The target is a copper chaperone from Burkholderiaceae, possibly a single domain of it: MEFLLDHALDDEAARAVKHEIWRVDPDAKVQIDRATSRVTVDSWLFPEEFVVAFEDAGFTVRINDH

The starting binder is an antibody Fv: VH: EVQLVESGGGLVQPKGSLKLSCAASGFTFSDSTMNWVRQAPGKGLEWVARIFTKSRSYATYYADSVKDRFTISRDDSQSMLYLQMNNLKTEDTAMYYCVRYEIRYTSGGIIGLYTYWGQGTLVTVSA VL: DIQMTQSTSSLSASLGDRVTISCRASQDIHELLNWYQQKPDGTVKVLIYYADRLKSGVPSRFSGSGSGTDYSLTISNLEQEDIATYFCQQDLLPYWTFGGGTKLEIK

A model of the two together, with the target as the first chain:
């Protein structure tokens, strides 16, 4: 699954994003493309499980079906 | 000033019911995930329940020890958190804390931790 | 369930000392760990978030560290107001679990 964030990711923001994903699924595999603000998550959970965690942490996110 | 004021505690017999309230002020209540945490006399802290914001459809989660007996709810228009406790047991005797939990990020990382605890309300379940 | 273990239940130290309180998780919690202070009157405050982030308004003599399963809280230059019980807490959704607490006394 892929998420598009509403702000640029420096090192600290990328760390925070990984922590919020791992807060939901500690076994998830996470790839971050900082140039495009795209986050790829390999998890058995549905994308909606992660959207609220991002929003609770103050990120605006969009699920990217591709 | 952030304030969380719990009320509704008291003495109740086993299998009885109580409803706890938490009045919130000094922050945007509707933006915060809310929790109940309890502490039995002389014991450690135990998480009881969580209710998310409207954006997560007010989803609720419970500790196994209270599941199907306790119901967490909120009223964002009144800035109130509730805990309905049914079929109470002696092991439910504890100080019950209302806990605000909110972390905020900016594009440069974490900008604030908005986590606050109330003073607690005592529930005693005794024959 | 993720178990949080604070192997030291009580600790005695002198004013001005440096103390370290340990916390171990039963699995990797990816630095999703908070430290709380509970004063003798029952008041609870958060000190540290994300294992090493100091909450605004908390004295800089408090610091946190750790990763994976092993975490610690360090208090330098102990003061009388630091008499409290200190709890670690894992912050994974949807469940919180707390360590058993470490009671700090000043001799």
């Amino acid at each position: 699954m892929e998420f598009l964030l509403d702000h640029a990711l420096d090192d600290e923001a990328a760390r925070a994003v990984k922590h919020e994903i791992w807060r939901v699924d500690p076994d998830a595999k996470v790839q971050i493309d900082r140039a495009t603000s795209r986050v790829t998550v390999d998890s058995w959970l549905f994308p909606e499980e992660f959207v609220v965690a991002f929003e609770d942490a103050g990120f605006t996110v969009r699920i990217n079906d591709h | 000033e952030v304030q969380l004021v719990e009320s509704g505690g008291g003495l109740v017999q086993p299998k009885g019911s109580l409803k706890l309230s938490c009045a919130a002020s000094g922050f945007t209540f509707s933006d915060s995930t809310m929790n109940w945490v309890r502490q039995a006399p002389g014991k450690g802290l135990e998480w009881v329940a969580r209710i998310f914001t409207k954006s997560r459809s007010y989803a609720t989660y419970y500790a196994d020890s209270v599941k199907d007996r306790f119901t967490i709810s909120r009223d964002d228009s009144q800035s109130m958190l509730y805990l309905q406790m049914n079929n109470l047991k002696t092991e439910d005797t504890a100080m019950y804390y209302c806990v605000r939990y909110e972390i905020r990020y900016t594009s440069g990382g974490i900008i604030g931790l908005y986590t606050y605890w109330g003073q607690g309300t005592l529930v005693t379940v005794s024959a | 369930d993720i178990q949080m273990t604070q192997s030291t239940s009580s600790l005695s130290a002198s004013l001005g000392d440096r103390v370290t309180i340990s916390c171990r998780a039963s699995q990797d919690i990816h630095e999703l760990l908070n430290w709380y202070q509970q004063k003798p009157d029952g008041t609870v405050k958060v000190l540290i978030y994300y294992a090493d982030r100091l909450k605004s308004g908390v004295p800089s003599r408090f610091s946190g560290s750790g990763s994976g399963t092993d975490y610690s809280l360090t208090i330098s230059n102990l003061e009388q107001e630091d008499i409290a019980t200190y709890f670690c807490q894992q912050d994974l959704l949807p469940y919180w679990t707390f360590g058993g607490g470490t009671k700090l006394e000043i001799k």

Binder residues carry the prefix HC (heavy chain) or LC (light chain), and unprefixed residues belong to the target. Numbering is sequential along each chain. Every structure and binding effect described here is computed, and none is measured.

The site consists mostly of helices, bordered by loops. On one side, HC Tyr105 in CDR-H3 lies against Ala16, Ala57 and Phe59. On the other, LC His30, LC Leu32 and LC Tyr50 cover His19 and Trp22, while LC Arg53 forms a salt bridge with Glu12. Each mutant is made from the best design so far, called the reference, and compared with it.

## Mutant 1

Combining HC F52H, HC T53I, HC Y105A and LC D52E is predicted to be neutral, so the start remains the reference. HC Ala105 gives up the tyrosine's packing and its backbone hydrogen bond to Ala57. Meanwhile, the longer LC Glu52 forms a salt bridge with Arg15, and HC Tyr101 gains a hydrogen bond to Arg23. The CDR-H2 positions make little contact before or after. Gains and losses may cancel.

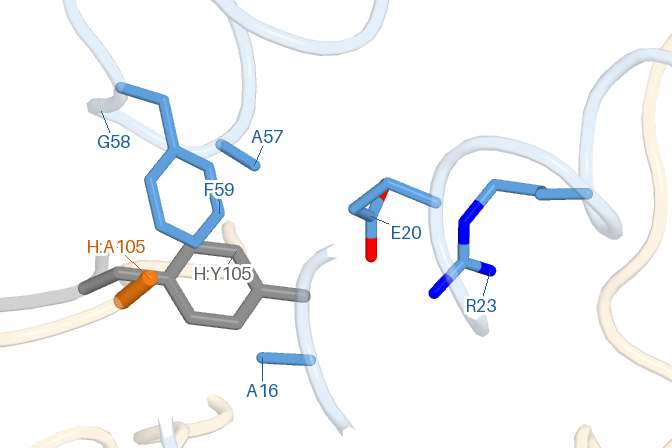
HC Y105A is shown with the old side chain in gray, the new one in orange, and target residues including Ala16, Ala57 and Phe59 in blue. The close-ups each come from a single predicted structure, whose polar contacts are dashed; the text counts only contacts that most of the models share.

## Mutant 2

With HC Y105L and LC H30R, the design ranks better and becomes the reference. HC Leu105 keeps the backbone bond to Ala57 and the contact with Phe59, so neither requires an aromatic ring. LC Arg30, like the histidine, rests on Trp22 and bonds to the Pro26 backbone, and LC Glu31 now meets His19. Either replacement could account for the gain.

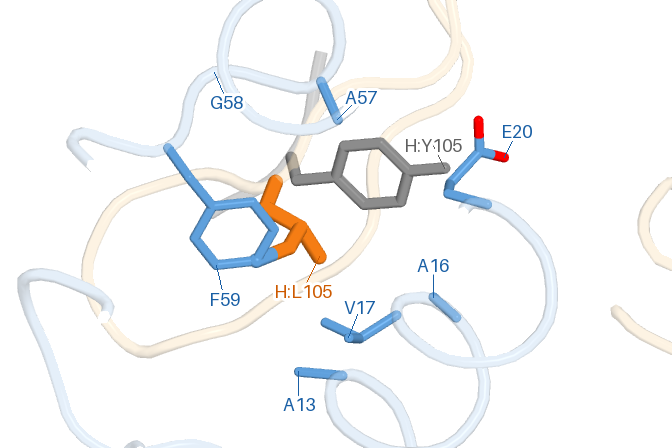
HC Y105L is shown with Ala16, Ala57 and Phe59.

## Mutant 3

HC I111V with LC R53I gives a predicted gain, and both are carried forward. The smaller HC Val111 keeps Ala13 and trades Ala16 for Glu12 and Phe59. LC Ile53 loses the salt bridge to Glu12 but lies against both Glu12 and Arg15. Charged side chains have nonpolar stems, and covering these while removing a positive charge near Arg15 plausibly helps. Elsewhere, HC Thr53 bonds to Asp56 and LC Tyr49 to Glu12, while LC Glu31 leaves His19.

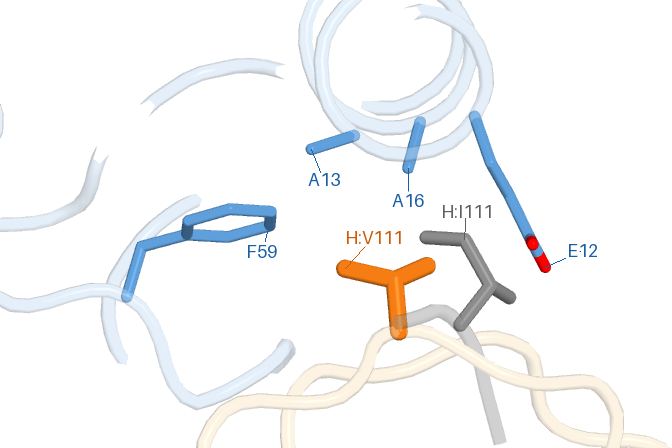
HC I111V is shown with Glu12, Ala13, Ala16 and Phe59.

## Mutant 4

HC G112P, LC R30H, LC I53R and LC Y95S together score far below the reference. No reliable binding geometry emerges, so new contacts cannot be read. The mutant reverses earlier replacements facing Trp22 and Glu12, and proline may restrict the CDR-H3 backbone. LC Tyr95 has no lasting target contact to lose.

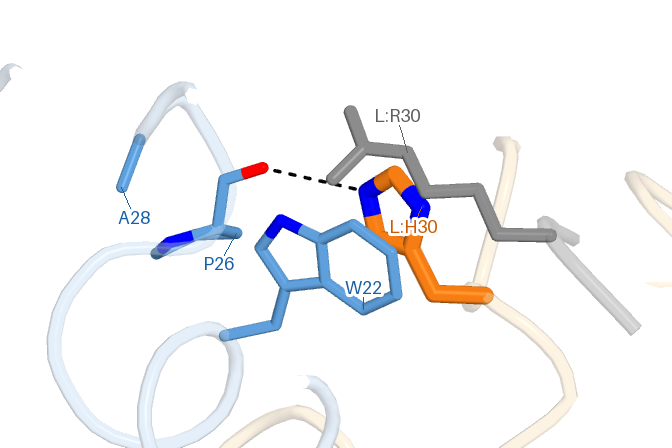
LC R30H is shown with Trp22, Pro26 and Ala28.

## Mutant 5

Pairing HC T33F with LC E31K is predicted to be strongly deleterious. Neither original residue holds the target steadily, and the mutant's placement is uncertain, so contacts do not explain the loss. The added bulk and the charge reversal cannot be separated here.

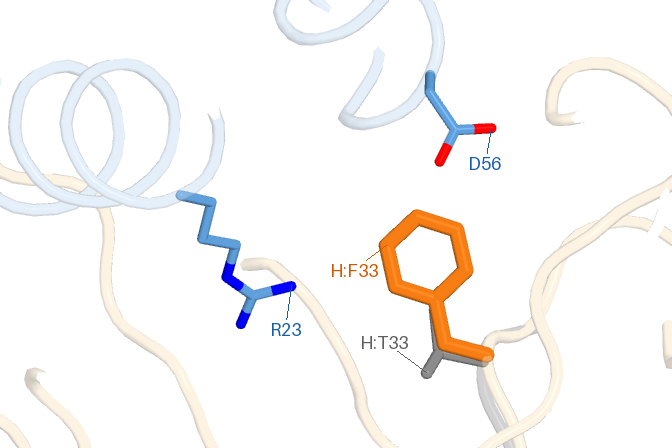
HC T33F is overlaid on the reference pose beside Arg23 and Asp56.

## Mutant 6

LC I53T and LC D91N bring a large predicted loss, with no dependable pose. In the reference, LC Ile53 covers Glu12 and Arg15, and LC Asp91 engages His19 through packing and a backbone hydrogen bond. Threonine offers less nonpolar surface and asparagine removes a negative charge, either of which could matter.

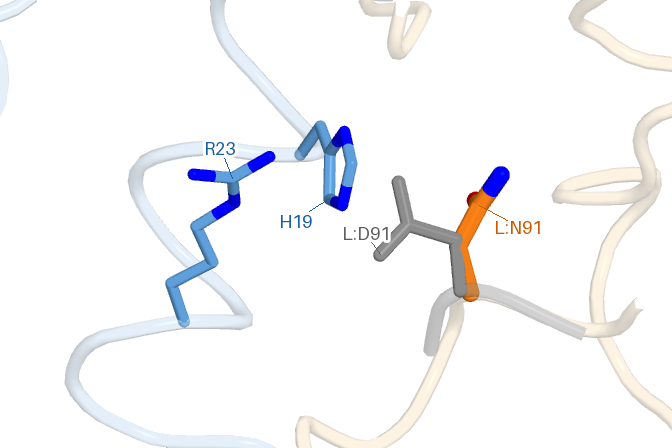
LC D91N is overlaid on the reference pose beside His19 and Arg23.

## Mutant 7

With HC V111Y and HC G112R, the modelled interface deteriorates. HC Tyr111 retains Glu12 and Phe59 but exchanges Ala13 for Ala16. HC Arg112 finds no stable partner where glycine grazes Glu12. The large ring may fit this patch less well than valine, although its effect is not isolated.

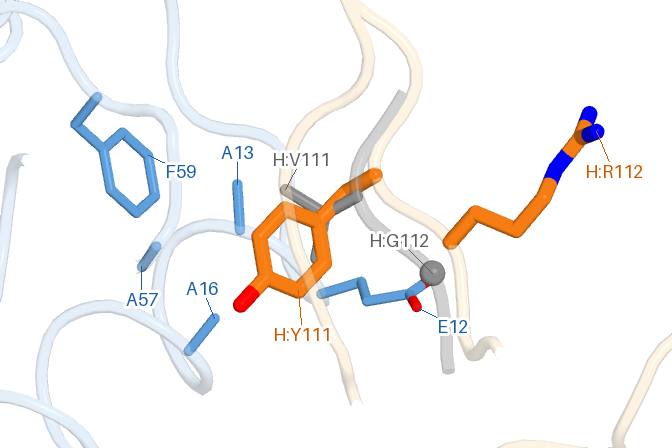
HC V111Y and HC G112R are shown with Glu12, Ala13, Ala16 and Phe59.

## Mutant 8

The mutant carrying HC R104Y and LC L32H ranks far worse and cannot be placed with confidence. In the reference, HC Arg104 leans on Ala57, and LC Leu32 on His19 and Trp22. A polar histidine may suit those rings less well than leucine, but the CDR-H3 replacement could also be responsible.

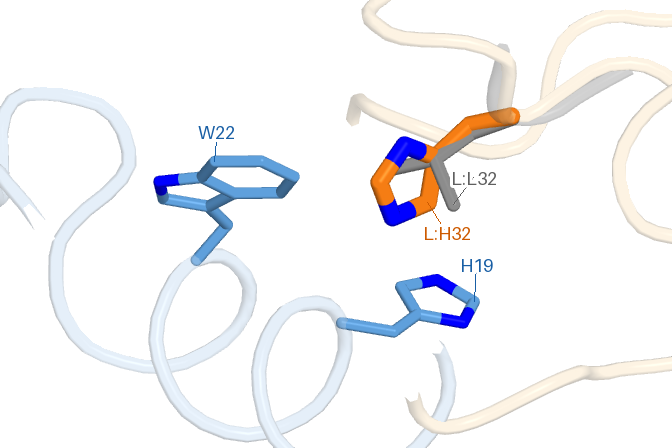
LC L32H is overlaid on the reference pose beside His19 and Trp22.

## Mutant 9

HC S55N, HC R104H, HC V111K and LC Y49N produce a large predicted loss, leaving the pose unresolved. All alter contacting residues: HC Ser55 bonds to Asp56, HC Arg104 touches Ala57, and LC Tyr49 bonds to Glu12. Lysine also puts a charge where HC Val111 meets the nonpolar Ala13 and Phe59. No single cause stands out.

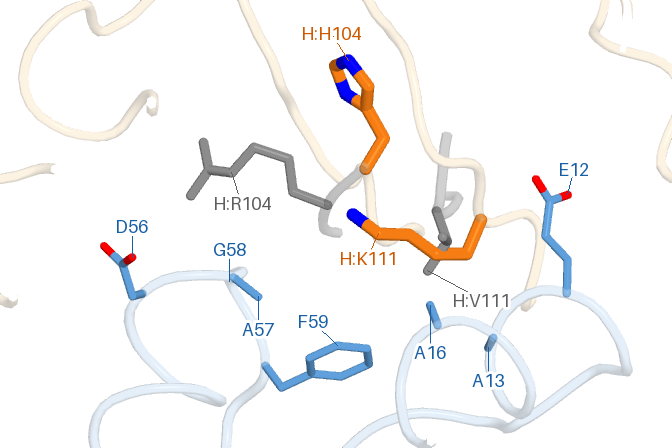
HC V111K and HC R104H are shown with Glu12, Ala13, Ala57 and Phe59.

## Mutant 10

With LC Y49F and LC D52T, the modelled interface deteriorates sharply. LC Phe49 lacks the tyrosine hydroxyl and loses both the hydrogen bond and the packing with Glu12. LC Thr52 offers Arg15 a hydrogen bond in place of a salt bridge. The binder shifts, and LC Tyr50 loses its packing on Arg15 and its bond to His19. These polar contacts seem to help position the light chain.

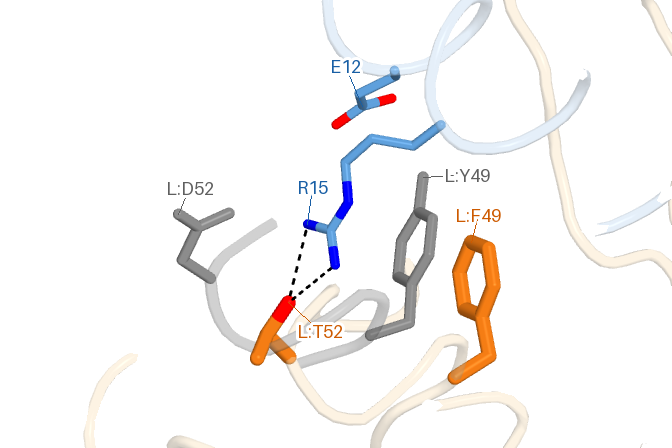
LC D52T and LC Y49F are shown with Glu12 and Arg15.

## Mutant 11

HC T53V plus HC L105M scores about level with the reference, which is retained. HC Met105 reproduces leucine's contacts with His7, Gly58 and Phe59 and the backbone bond to Ala57, as suits another flexible hydrophobic residue. HC Val53 loses the hydrogen bond to Asp56, suggesting that this bond is dispensable.

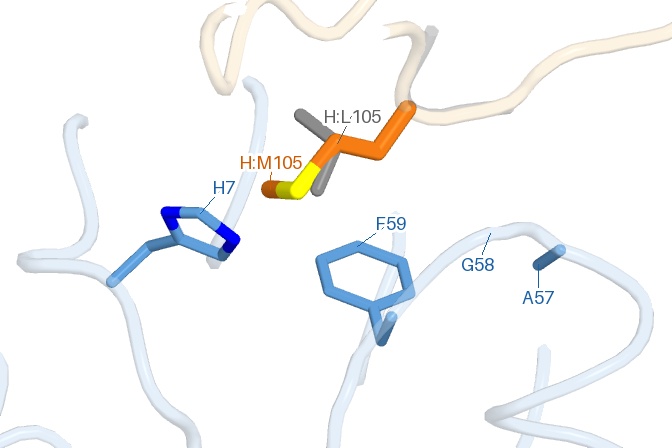
HC L105M is shown with His7, Ala57, Gly58 and Phe59.

## Mutant 12

LC D52E with LC L92F ranks far worse and yields no trustworthy complex. In the reference, LC Asp52 pairs with Arg15 and LC Leu92 only brushes Trp22. Glutamate makes that same salt bridge in mutant 1, so suspicion leans toward the bulky phenylalanine, though the surrounding sequence differs.

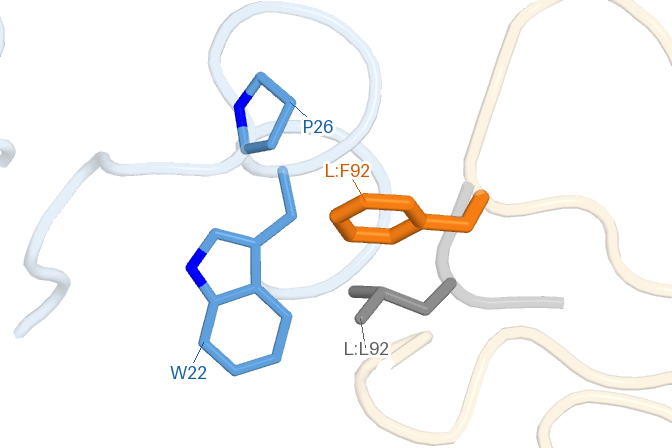
LC L92F is shown with Trp22 and Pro26.

## Mutant 13

HC T53R and HC V111A are together predicted to be deleterious. HC Arg53 trades the Asp56 hydrogen bond for glancing contact with Asp56 and Gly58. HC Ala111 no longer reaches Phe59, and HC Leu105 loses His7. Alanine may be too small to fill the space that valine occupies.

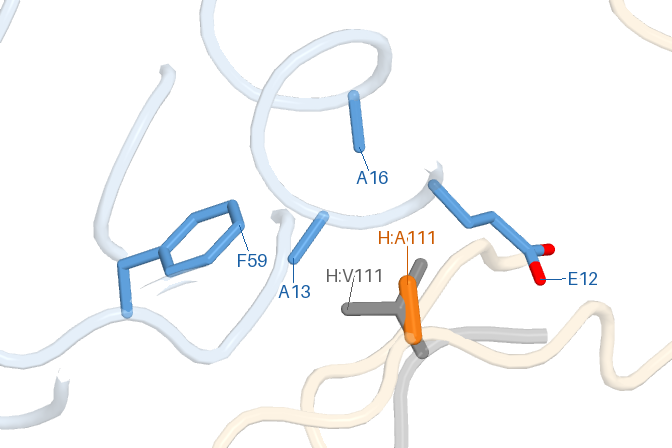
HC V111A is shown with Glu12, Ala13, Ala16 and Phe59.

## Mutant 14

The combination of HC V111T, LC R30Q, LC L32M and LC D91Y scores far below the reference, and its pose is uncertain. The light-chain replacements alter much of the surface that covers His19 and Trp22, while threonine adds polarity at a position facing Ala13 and Phe59. Their separate effects are unknown.

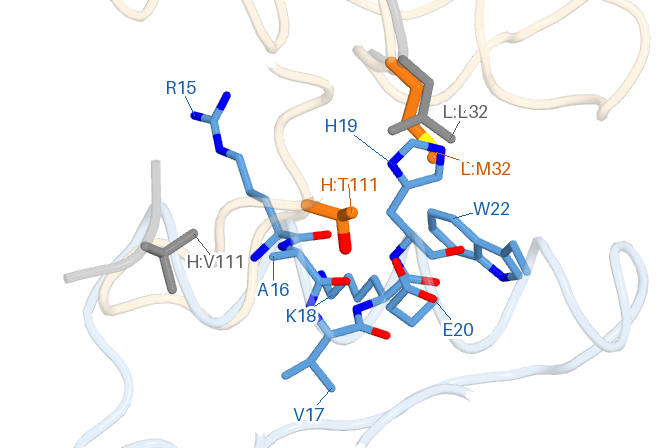
HC V111T and LC L32M are overlaid on the reference pose beside Ala16, His19 and Trp22.

## Mutant 15

With HC T33F, HC Y101E, HC G112R and HC T115I, the modelled interface improves, and this mutant becomes the reference. Positions that lacked steady contacts now engage Arg23: HC Phe33 lies against it and HC Glu101 forms a salt bridge. An aromatic face and a carboxylate both suit arginine's flat, positive head, which may explain the gain. HC Arg112 only skims Glu12, and HC Ile115 has no stable target partner. HC Ile103 also gains His19 and Glu20, while HC Val111 loses Glu12. HC T33F and HC G112R each appear in an earlier losing mutant, showing that a combined result need not apply to each replacement.

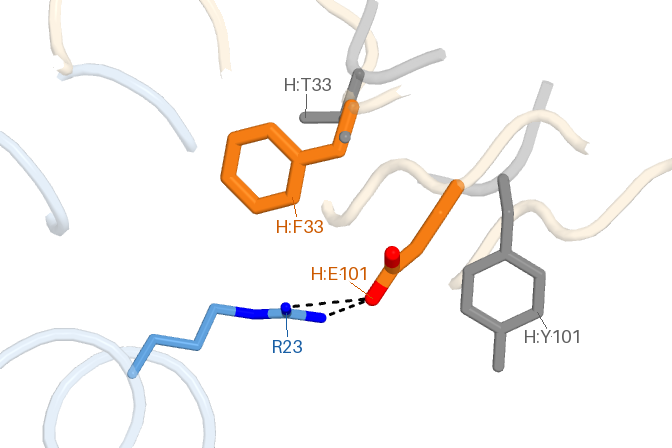
HC T33F and HC Y101E are shown with Arg23.

## Mutant 16

HC S55N, HC R56I, LC L32I and LC Y50M give a large predicted loss, without a credible pose. Isoleucine cannot make the salt bridges that link HC Arg56 to Glu20 and Asp56. Methionine lacks the ring and hydroxyl of LC Tyr50, which spans Arg15, Ala16 and His19. The other replacements may further disturb contacts with Asp56 and Trp22.

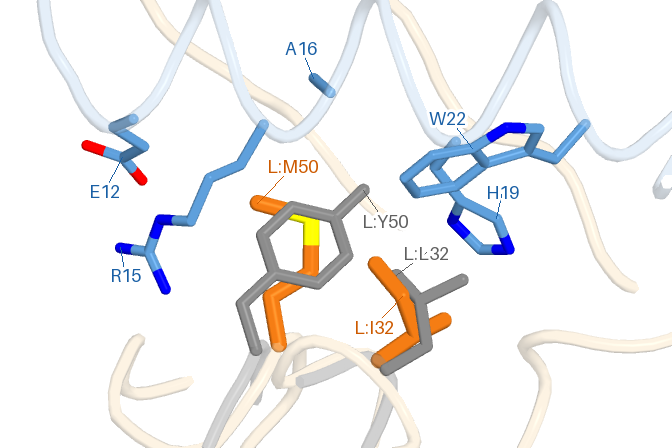
LC Y50M and LC L32I are shown with Arg15, Ala16, His19 and Trp22.

## Mutant 17

LC E31K with LC K55E ranks far worse. LC Glu31 has no steady contact, but lysine there brings a positive charge close to Arg15. LC position 55 has no lasting target partner in either form. Repulsion is a plausible contributor.

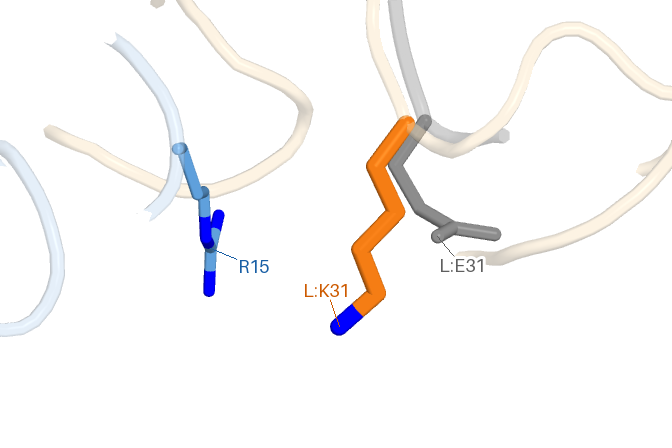
LC E31K is shown with Arg15.

## Mutant 18

HC E102Q with LC E31K scores below the reference. HC position 102 makes no stable contact before or after, and LC Lys31 again approaches Arg15. Every mutant containing LC E31K ranks lower, which supports repulsion, although the replacement is never tested alone. The contacts do not explain why this loss is smaller.

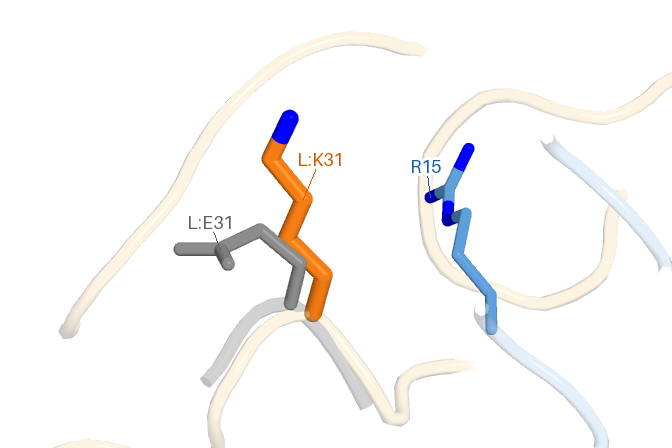
LC E31K is shown beside Arg15.

## The resulting design

Mutant 15 is the overall best and ranks far better than the start, with moderate confidence in its predicted interface. It carries HC T33F, HC Y101E, HC Y105L, HC I111V, HC G112R, HC T115I, LC H30R and LC R53I.

Its sequence is: VH: EVQLVESGGGLVQPKGSLKLSCAASGFTFSDSFMNWVRQAPGKGLEWVARIFTKSRSYATYYADSVKDRFTISRDDSQSMLYLQMNNLKTEDTAMYYCVREEIRLTSGGIVRLYIYWGQGTLVTVSA VL: DIQMTQSTSSLSASLGDRVTISCRASQDIRELLNWYQQKPDGTVKVLIYYADILKSGVPSRFSGSGSGTDYSLTISNLEQEDIATYFCQQDLLPYWTFGGGTKLEIK

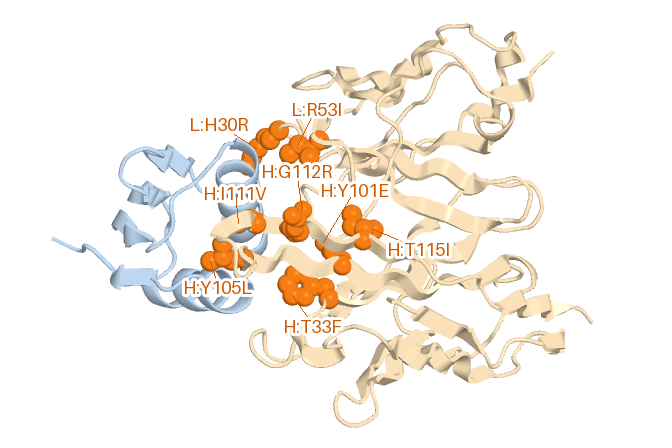
The final complex shows the target in pale blue and the binder in pale orange, with side chains that differ from the start as orange spheres.

The predictions favor a binder that matches the target's exposed charges. Acidic HC Glu101 and LC Asp91 pair with Arg23, with aromatic HC Phe33 alongside. LC Asp52 pairs with Arg15, and basic HC Arg56 with Glu20 and Asp56. Hydroxyl-bearing LC Tyr49 and HC Ser55 bond to Glu12 and Asp56, respectively.

For packing, they favor moderately sized hydrophobic residues: leucine or methionine at HC 105 against Phe59, with the backbone bonded to Ala57, valine at HC 111 against Ala13, and isoleucine at LC 53 across Glu12 and Arg15. LC Arg30, LC Leu32 and LC Tyr50 cover the His19 and Trp22 patch.

Since every mutant combines replacements, these preferences are inferences. The predictions argue against lysine at LC 31 near Arg15, against very small, bulky or polar residues at HC 111, and against disturbing the light-chain contacts with Glu12, Arg15, His19 and Trp22.